Fitting a minibinder to an M67 family metallopeptidase

The surface this binder covers runs from a helix with exposed leucines and charged side chains to a loop carrying tryptophan, proline and methionine. It belongs to an M67 family metallopeptidase from a Pseudomonadota bacterium, and the binder is a helical protein of 91 residues. All structures and effects here come from computation, not from experiment.

Target: MISINSKQMEAIFNHGKEGYPHEVCGIILGACSGHTKKAVEIRKAGNLNTDRAHDRYEMDPKDLLAAEREAKEMGIEVVGFYHTHPDHPAAPSEFDRQRAWPMYSYLIISVREGEDVSVRSWQLNDETEKFEEEKILGESE

Starting binder: QDEEREDRLLKKFFKLFEKMSAKDFLRALVYLFISDGDVAEELLEYFLDALDSKDLDYREVRRIFLLISLYTGDPSFQKILRKFLRFFRRR

This is the structural model for those sequences.
Amino acid sequence: MISINSKQMEAIFNHGKEGYPHEVCGIILGACSGHTKKAVEIRKAGNLNTDRAHDRYEMDPKDLLAAEREAKEMGIEVVGFYHTHPDHPAAPSEFDRQRAWPMYSYLIISVREGEDVSVRSWQLNDETEKFEEEKILGESE
Amino acid sequence: QDEEREDRLLKKFFKLFEKMSAKDFLRALVYLFISDGDVAEELLEYFLDALDSKDLDYREVRRIFLLISLYTGDPSFQKILRKFLRFFRRR
């Protein structure tokens, strides 16, 4: 499960609305305790995909490398990622499944008509190669 | 076809891994999958620092493989790397 406070979630939703109708992505820095992740910082990342397909994104690897270095300096880690699905459900596509790594949280934000947002979180089960939905916790759970 | 070829490649890679130390195999893998000069050098320095004097654990290997996959942009390499990552899982 992943804990994300309302300020962090609002930042993610605003990024998705500002990027509509294009996909945006970002990086979640935080800490792990057992099976629970706590988000500490949100970092926007560049999406290198110039195609008009709304079911794929390509995170700029320089942004990930920078986030990994920043997390190390802060004594935390990259715990997950987010990306948006403009006018499509908050569920992983085949592209998302092929590009995913185990143990990370993958937040997928549906942004319908640039305004109607919803979010679901997913983790890749490496043995089955299928996404499993992850519970998102608010501030105090 | 392409899946059968990938499976055969994976079996060959696993056989090589059994004959090498994990650290030596990861170094070899990094060199094999990085082809961009400027990007490759920066990534190589990051990986050598991560591999130096530390025990390899699952999360460090995952970071290495994720960065390789993003820099190479090749889905076939990513499939191979995810299968190798299962080897480093402790359970």

Each variant is built on the best design so far, called the parent, and compared with it. Residues belong to the binder unless marked as the target's.

Leu70 and Tyr71 rest on target Pro61, Gln78 hydrogen bonds to the target's backbone, and Lys83 grazes target Glu129. Does binding get worse or better with L70F+Y71R+Q78M+K83R?

Prediction: Much worse, most likely. Positions 70 and 71 leave target Pro61, Met78 loses the hydrogen bonds, and Leu66 loses target Trp101. The bulkier Phe70 may shift the fourth helix, though no replacement is isolated.

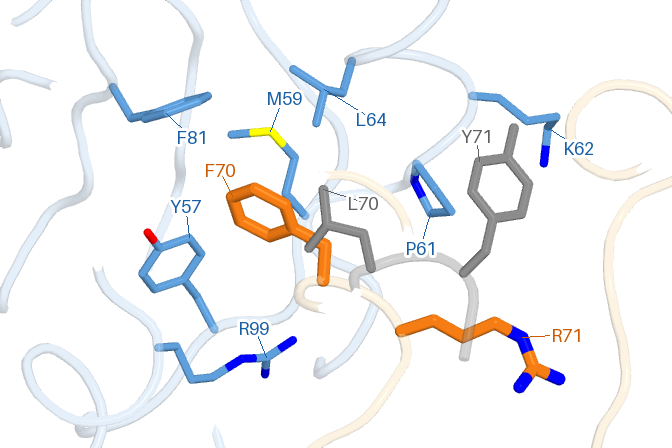
L70F+Y71R near target Pro61, Leu64 and Arg99, with old side chains gray, new ones orange and target residues blue. Here and below, any dashes link polar atoms that lie close in one sampled model; some don't hold up in repeat predictions, and the text doesn't count them.

Leu66 sits among target Leu64, Phe81, Trp101 and Tyr104, while Leu26 has no lasting target contact. Is L26F+L66H likely to make the binder stickier?

Prediction: Yes, likely stickier, and this becomes the parent. His66 keeps the same neighbors, and Tyr58 gains a hydrogen bond to target Asp126. A compact ring may suit this aromatic pocket, although Phe26 could contribute indirectly.

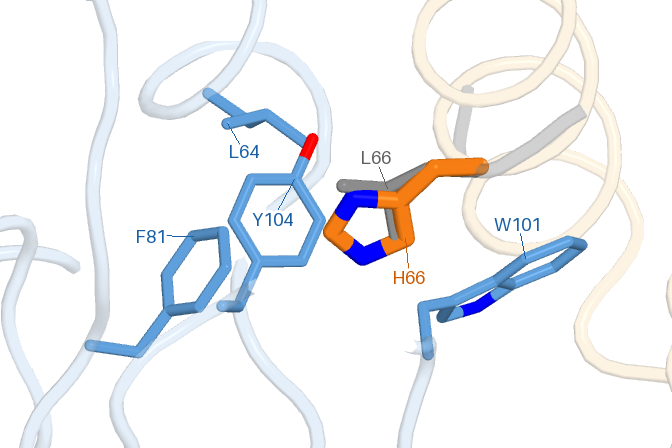
L66H with target Leu64, Phe81, Trp101 and Tyr104.

Leu43 brushes target Leu65, and Leu67 lies against target Leu64 and Leu65. Suppose L43I+L67F were present. Would this be a poorer binder?

Prediction: No, about as good as before, so the parent stays. Ile43 loses contact, while Phe67 keeps both leucines and reaches target Glu68, apparently preserving the hydrophobic cover.

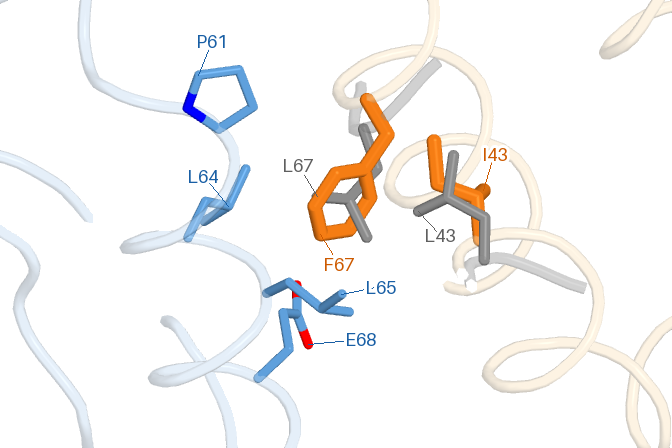
L43I+L67F with target Leu64, Leu65 and Glu68.

Ser69 just reaches target Trp101, and Tyr71 leans on target Pro61. If we swap in S69A+Y71R, does the binder hold on any differently?

Prediction: Yes, it loses hold. Both new residues keep the old contacts, while Tyr58 loses its hydrogen bond. The local contacts offer no clear explanation.

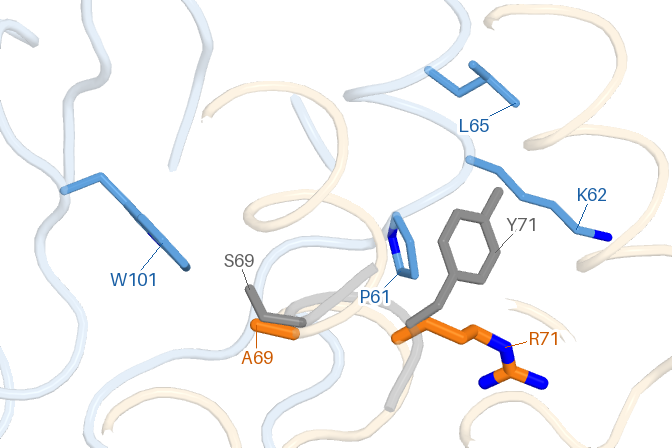
S69A+Y71R with target Pro61 and Trp101.

Arg59 and Arg89 form salt bridges with target Glu77 and Asp126, respectively. Tyr71 meets target Pro61, and Gly73 skims target Glu58. Is binding worse or better with R59H+Y71I+G73H+R89Y?

Prediction: Much worse, most likely. His73 gains a hydrogen bond to target Glu58, but both salt bridges disappear. Losing them together, or losing a flexible loop glycine, could be the cost.

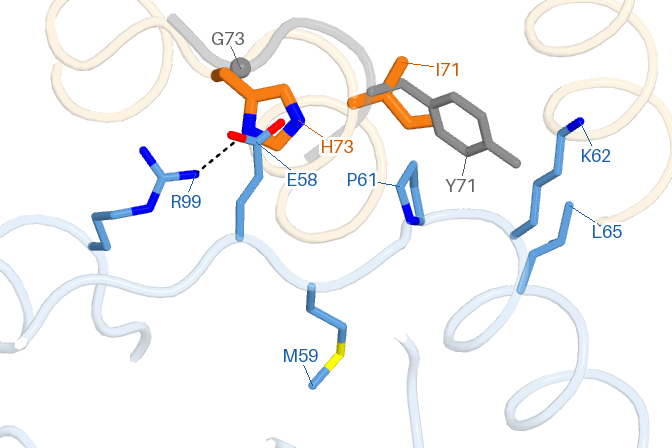
Y71I+G73H with target Glu58 and Pro61.

Glu42 touches target Leu65 and pairs with target Arg69, while Ser69 borders target Trp101. Is E42Q+S69N likely to make the binder stickier?

Prediction: No, likely unchanged. Neutral Gln42 gives up the salt bridge, and Asn69 settles against target Trp101. The effects may cancel, or both may be small.

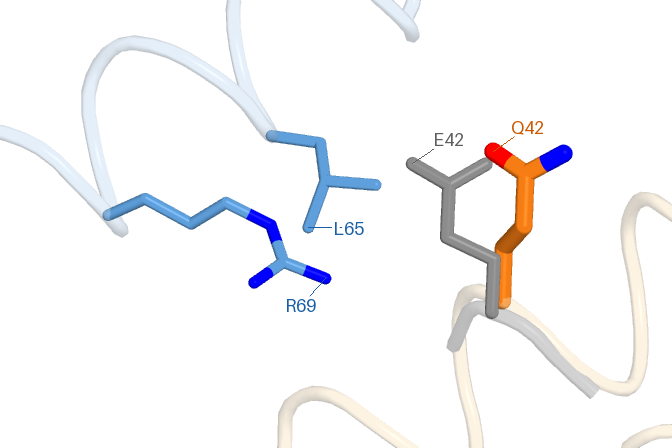
E42Q with target Leu65 and Arg69.

Glu42 and Arg59 pair with opposite charges on target Arg69 and Glu77. Suppose E42L+R59I were present. Would binding be poorer?

Prediction: No, about as good as before. Both salt bridges go, though Ile59 still touches target Met103. These pairs seem dispensable, perhaps because water competes well for exposed charges.

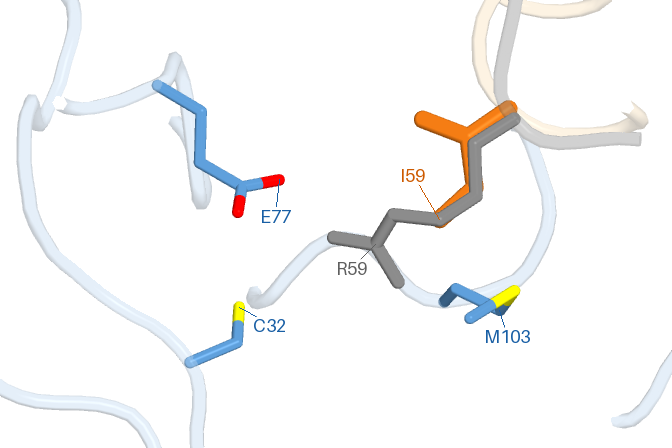
R59I with target Cys32, Glu77 and Met103.

Leu43 grazes target Leu65, Tyr71 meets target Pro61, Gln78 bonds to the backbone of target Gln98 and Arg99, and Arg86 pairs with target Asp126 and Glu129. With L43V+Y71R+Q78V+R86I, does the binder hold on differently?

Prediction: Not really; same as before. The polar links at 78 and 86 vanish, but Val78 stays on target Trp101 and Arg71 on target Pro61. New contacts, including Val39 with target Lys62, may compensate.

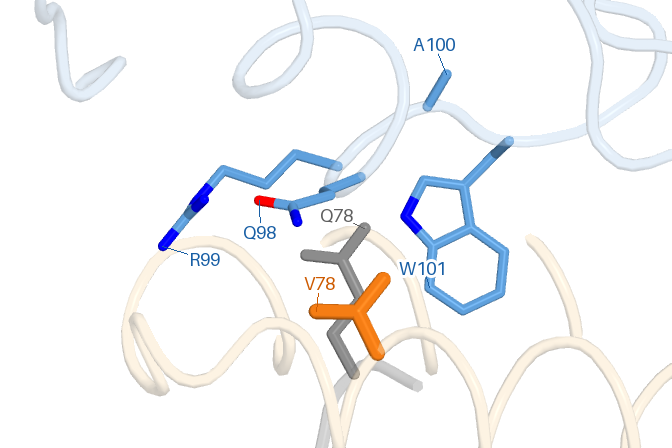
Q78V with target Gln98, Arg99 and Trp101.

His66 occupies the target's aromatic pocket, Leu70 and Tyr71 cover target Pro61, and Glu41 makes no lasting contact. Does binding get worse or better with E41D+H66F+L70F+Y71R?

Prediction: Much worse, most likely. No reliable bound arrangement emerges, so there are no new contacts to read. Crowding from larger rings at 66 and 70 is one possibility.

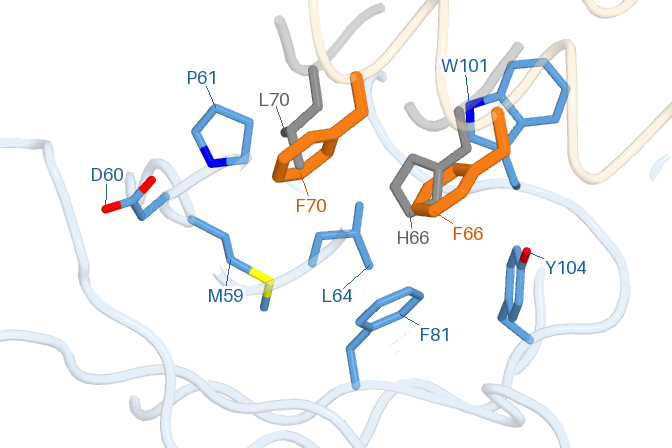
H66F+L70F with target Pro61, Leu64, Phe81 and Trp101.

Glu42 pairs with target Arg69, Tyr58 touches target Pro102, Met103 and Asp126, Tyr71 meets target Pro61, and Gln78 bonds to the target's backbone. Would E42M+Y58M+Y71W+Q78I make the binder stickier?

Prediction: No, likely less sticky. Met58 loses contact, while the other three retain packing without polar links. Several modest losses may add up.

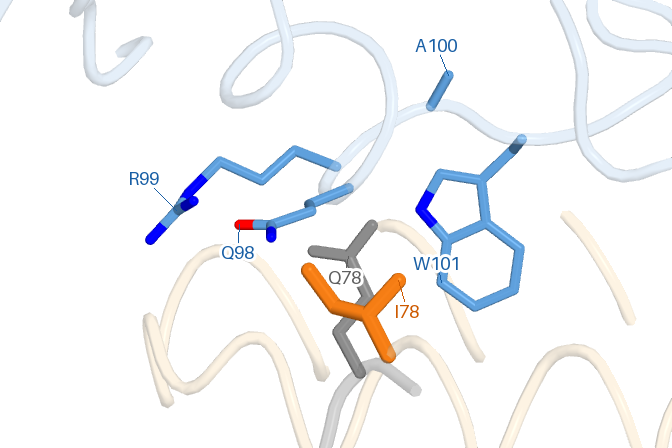
Q78I with target Gln98, Arg99 and Trp101.

Arg59 pairs with target Glu77, Arg62 and Arg82 bond to the target's backbone, and Leu85 covers target Trp101 and Pro102. Suppose R59I+R62N+R82Q+L85A were present. Would this be a poorer binder?

Prediction: No, about as good as before. Ala85 loses contact, but Asn62 and Gln82 both touch target Trp101, and Gln82 still bonds to target Ala100. Removing a positive charge beside target Arg97 may offset the losses.

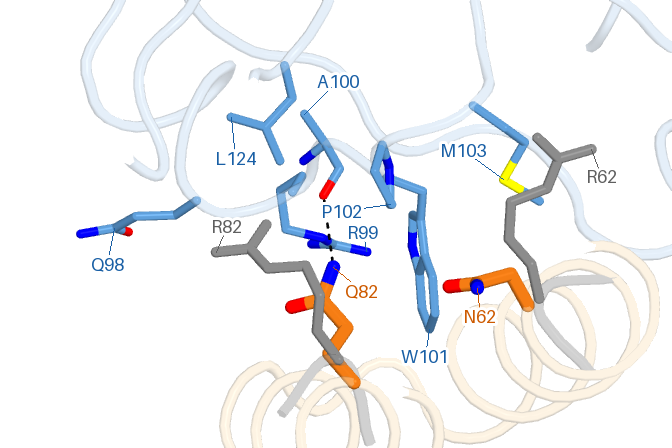
R62N+R82Q with target Ala100, Trp101 and Met103.

Tyr46 spans target Leu65, Glu68 and Arg69, hydrogen bonding to the glutamate, while Leu81 brushes target Trp101. If we swap in Y46A+L81F, does the hold change?

Prediction: Yes, it loses much of its hold. Ala46 no longer reaches the target, and Phe81 presses on target Trp101, Pro102 and Met103. Either the missing tyrosine or the added bulk could be responsible.

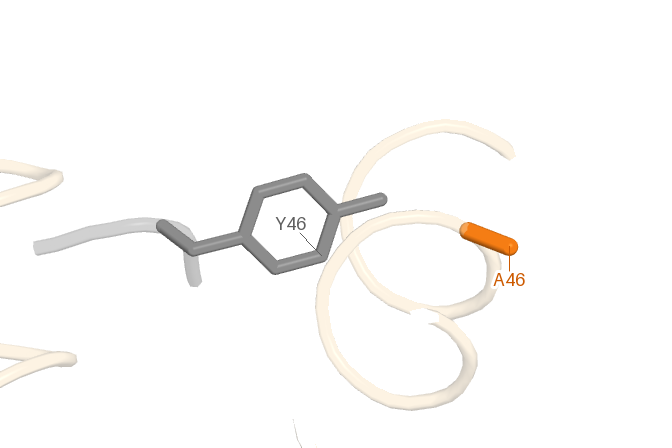
Y46A, with the old binder laid onto the new pose.

Leu43 lightly touches target Leu65, and His66 nestles among target Leu64, Phe81, Trp101 and Tyr104. Is binding worse or better with L43M+H66Y?

Prediction: Much worse, most likely. Met43 meets target Leu65 and Tyr66 keeps the pocket contacts, but Tyr58 and Arg82 each lose a hydrogen bond. Tyrosine may be too large to sit here without disturbing the wider interface.

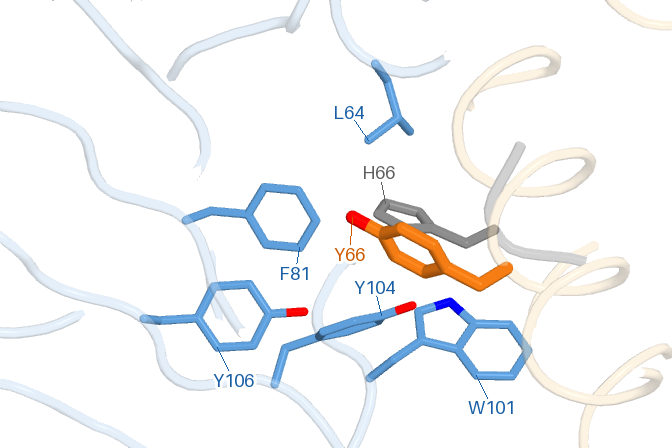
H66Y with target Phe81, Trp101, Tyr104 and Tyr106.

Lys23 and Tyr31, on the second helix, make no lasting contact with the target. Is K23E+Y31E likely to make the binder stickier?

Prediction: Yes, likely stickier, and both replacements join the parent. Neither glutamate engages the target, so contacts do not explain the gain. An effect on overall charge or on the binder's fold is possible.

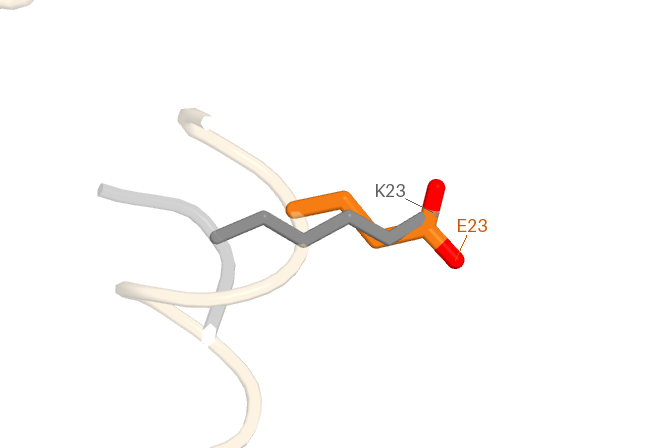
K23E, with no target residue near enough to be drawn.

Arg5 lies outside the interface, and Leu81 grazes target Trp101. Suppose R5E+L81F were present. Would this be a poorer binder?

Prediction: Yes, a much poorer one. Phe81 meets target Trp101 and Pro102, but His66 loses target Tyr104 and Arg82 loses target Trp101. As in the earlier L81F variant, the ring may wedge against the target's loop.

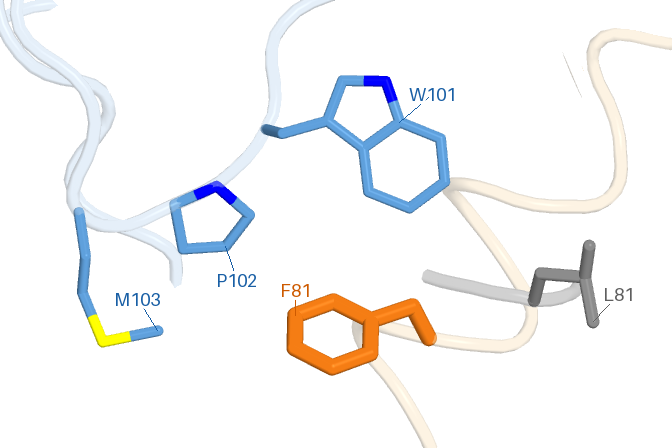
L81F with target Trp101, Pro102 and Met103.

In this parent, Leu43 rests on target Leu65 and Tyr71 on target Pro61. With L43F+Y71R, does the binder hold on differently?

Prediction: Yes, its hold is far weaker. Both positions lose contact, and Glu42 and Tyr46 come off target Leu65. Since an earlier variant tolerated Arg71, Phe43 or the combination may be unseating the third helix.

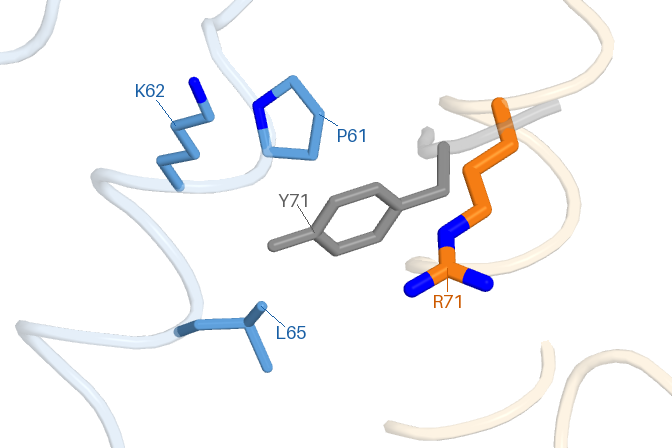
Y71R with target Pro61, Lys62 and Leu65.

Tyr58 touches target Met103, Gln78 bonds to the backbone of target Gln98 and Arg99, and Phe47 and Pro75 have no lasting target contacts. Does binding get worse or better with F47I+Y58L+P75L+Q78L?

Prediction: Better, most likely, and this becomes the parent. Leu78 lies across target Arg99, Ala100 and Trp101, while Leu58 and Leu75 make only glancing contact. Arg62 gains hydrogen bonds to target Met103 and Tyr104. Leucine's shape may suit position 78, but the gain belongs to the group.

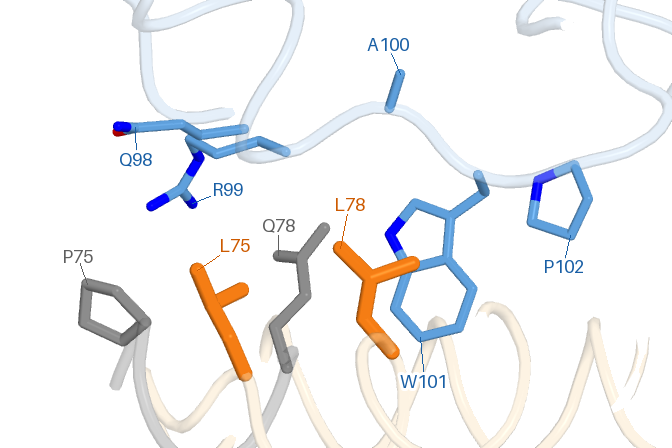
P75L+Q78L with target Gln98, Arg99, Ala100 and Trp101.

Leu70 and Tyr71 cover target Pro61, Leu75 brushes target Gln98 and Arg99, and Arg86 bonds to the backbone of target Glu127. Is L70F+Y71F+L75F+R86G likely to make the binder stickier?

Prediction: No, likely far less sticky. The phenylalanines add contacts, including target Met59 and Lys62, but Gly86 loses touch and Arg62 loses its backbone hydrogen bonds. Bulk at one end of the fourth helix may displace the other, and glycine may loosen the fifth.

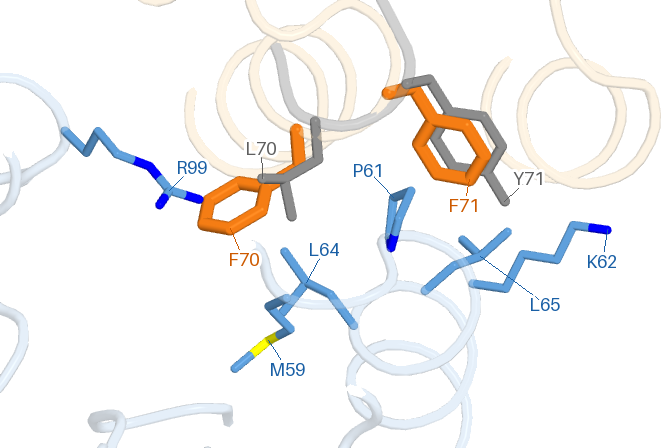
L70F+Y71F with target Met59, Pro61, Lys62 and Leu64.

The best design carries K23E+L26F+Y31E+F47I+Y58L+L66H+P75L+Q78L. It is predicted to bind far better than the starting binder, with a confidently modelled interface.

Final binder: QDEEREDRLLKKFFKLFEKMSAEDFFRALVELFISDGDVAEELLEYILDALDSKDLDLREVRRIFHLISLYTGDLSFLKILRKFLRFFRRR

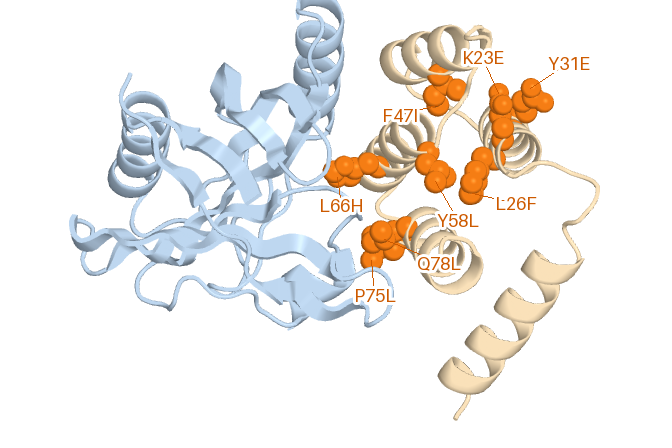
The final complex, with the target pale blue, the binder pale orange and side chains that differ from the start as orange spheres.

The predictions favor a binder whose fourth and fifth helices fit closely around target Leu64 and Trp101. That means a compact histidine at 66, a hydrophobic residue at 67, and leucines at 70, 78 and 81. Tyr46 covers target Leu65 and Glu68, Tyr71 covers target Pro61, and Arg62 and Arg82 bond to the target's backbone, although smaller amides at 62 and 82 are tolerated in one combination. The salt bridges from 42 and 59 appear optional, and glutamates at 23 and 31 are favored together despite lying outside the interface.

The predictions mainly disfavor extra aromatic bulk at the closely fitted positions. Every variant with phenylalanine at 43, 70 or 81, or a ring larger than histidine at 66, is predicted to bind far worse, though each also carries other replacements. Against this target, a larger side chain can gain contacts of its own while the surrounding interface loses others.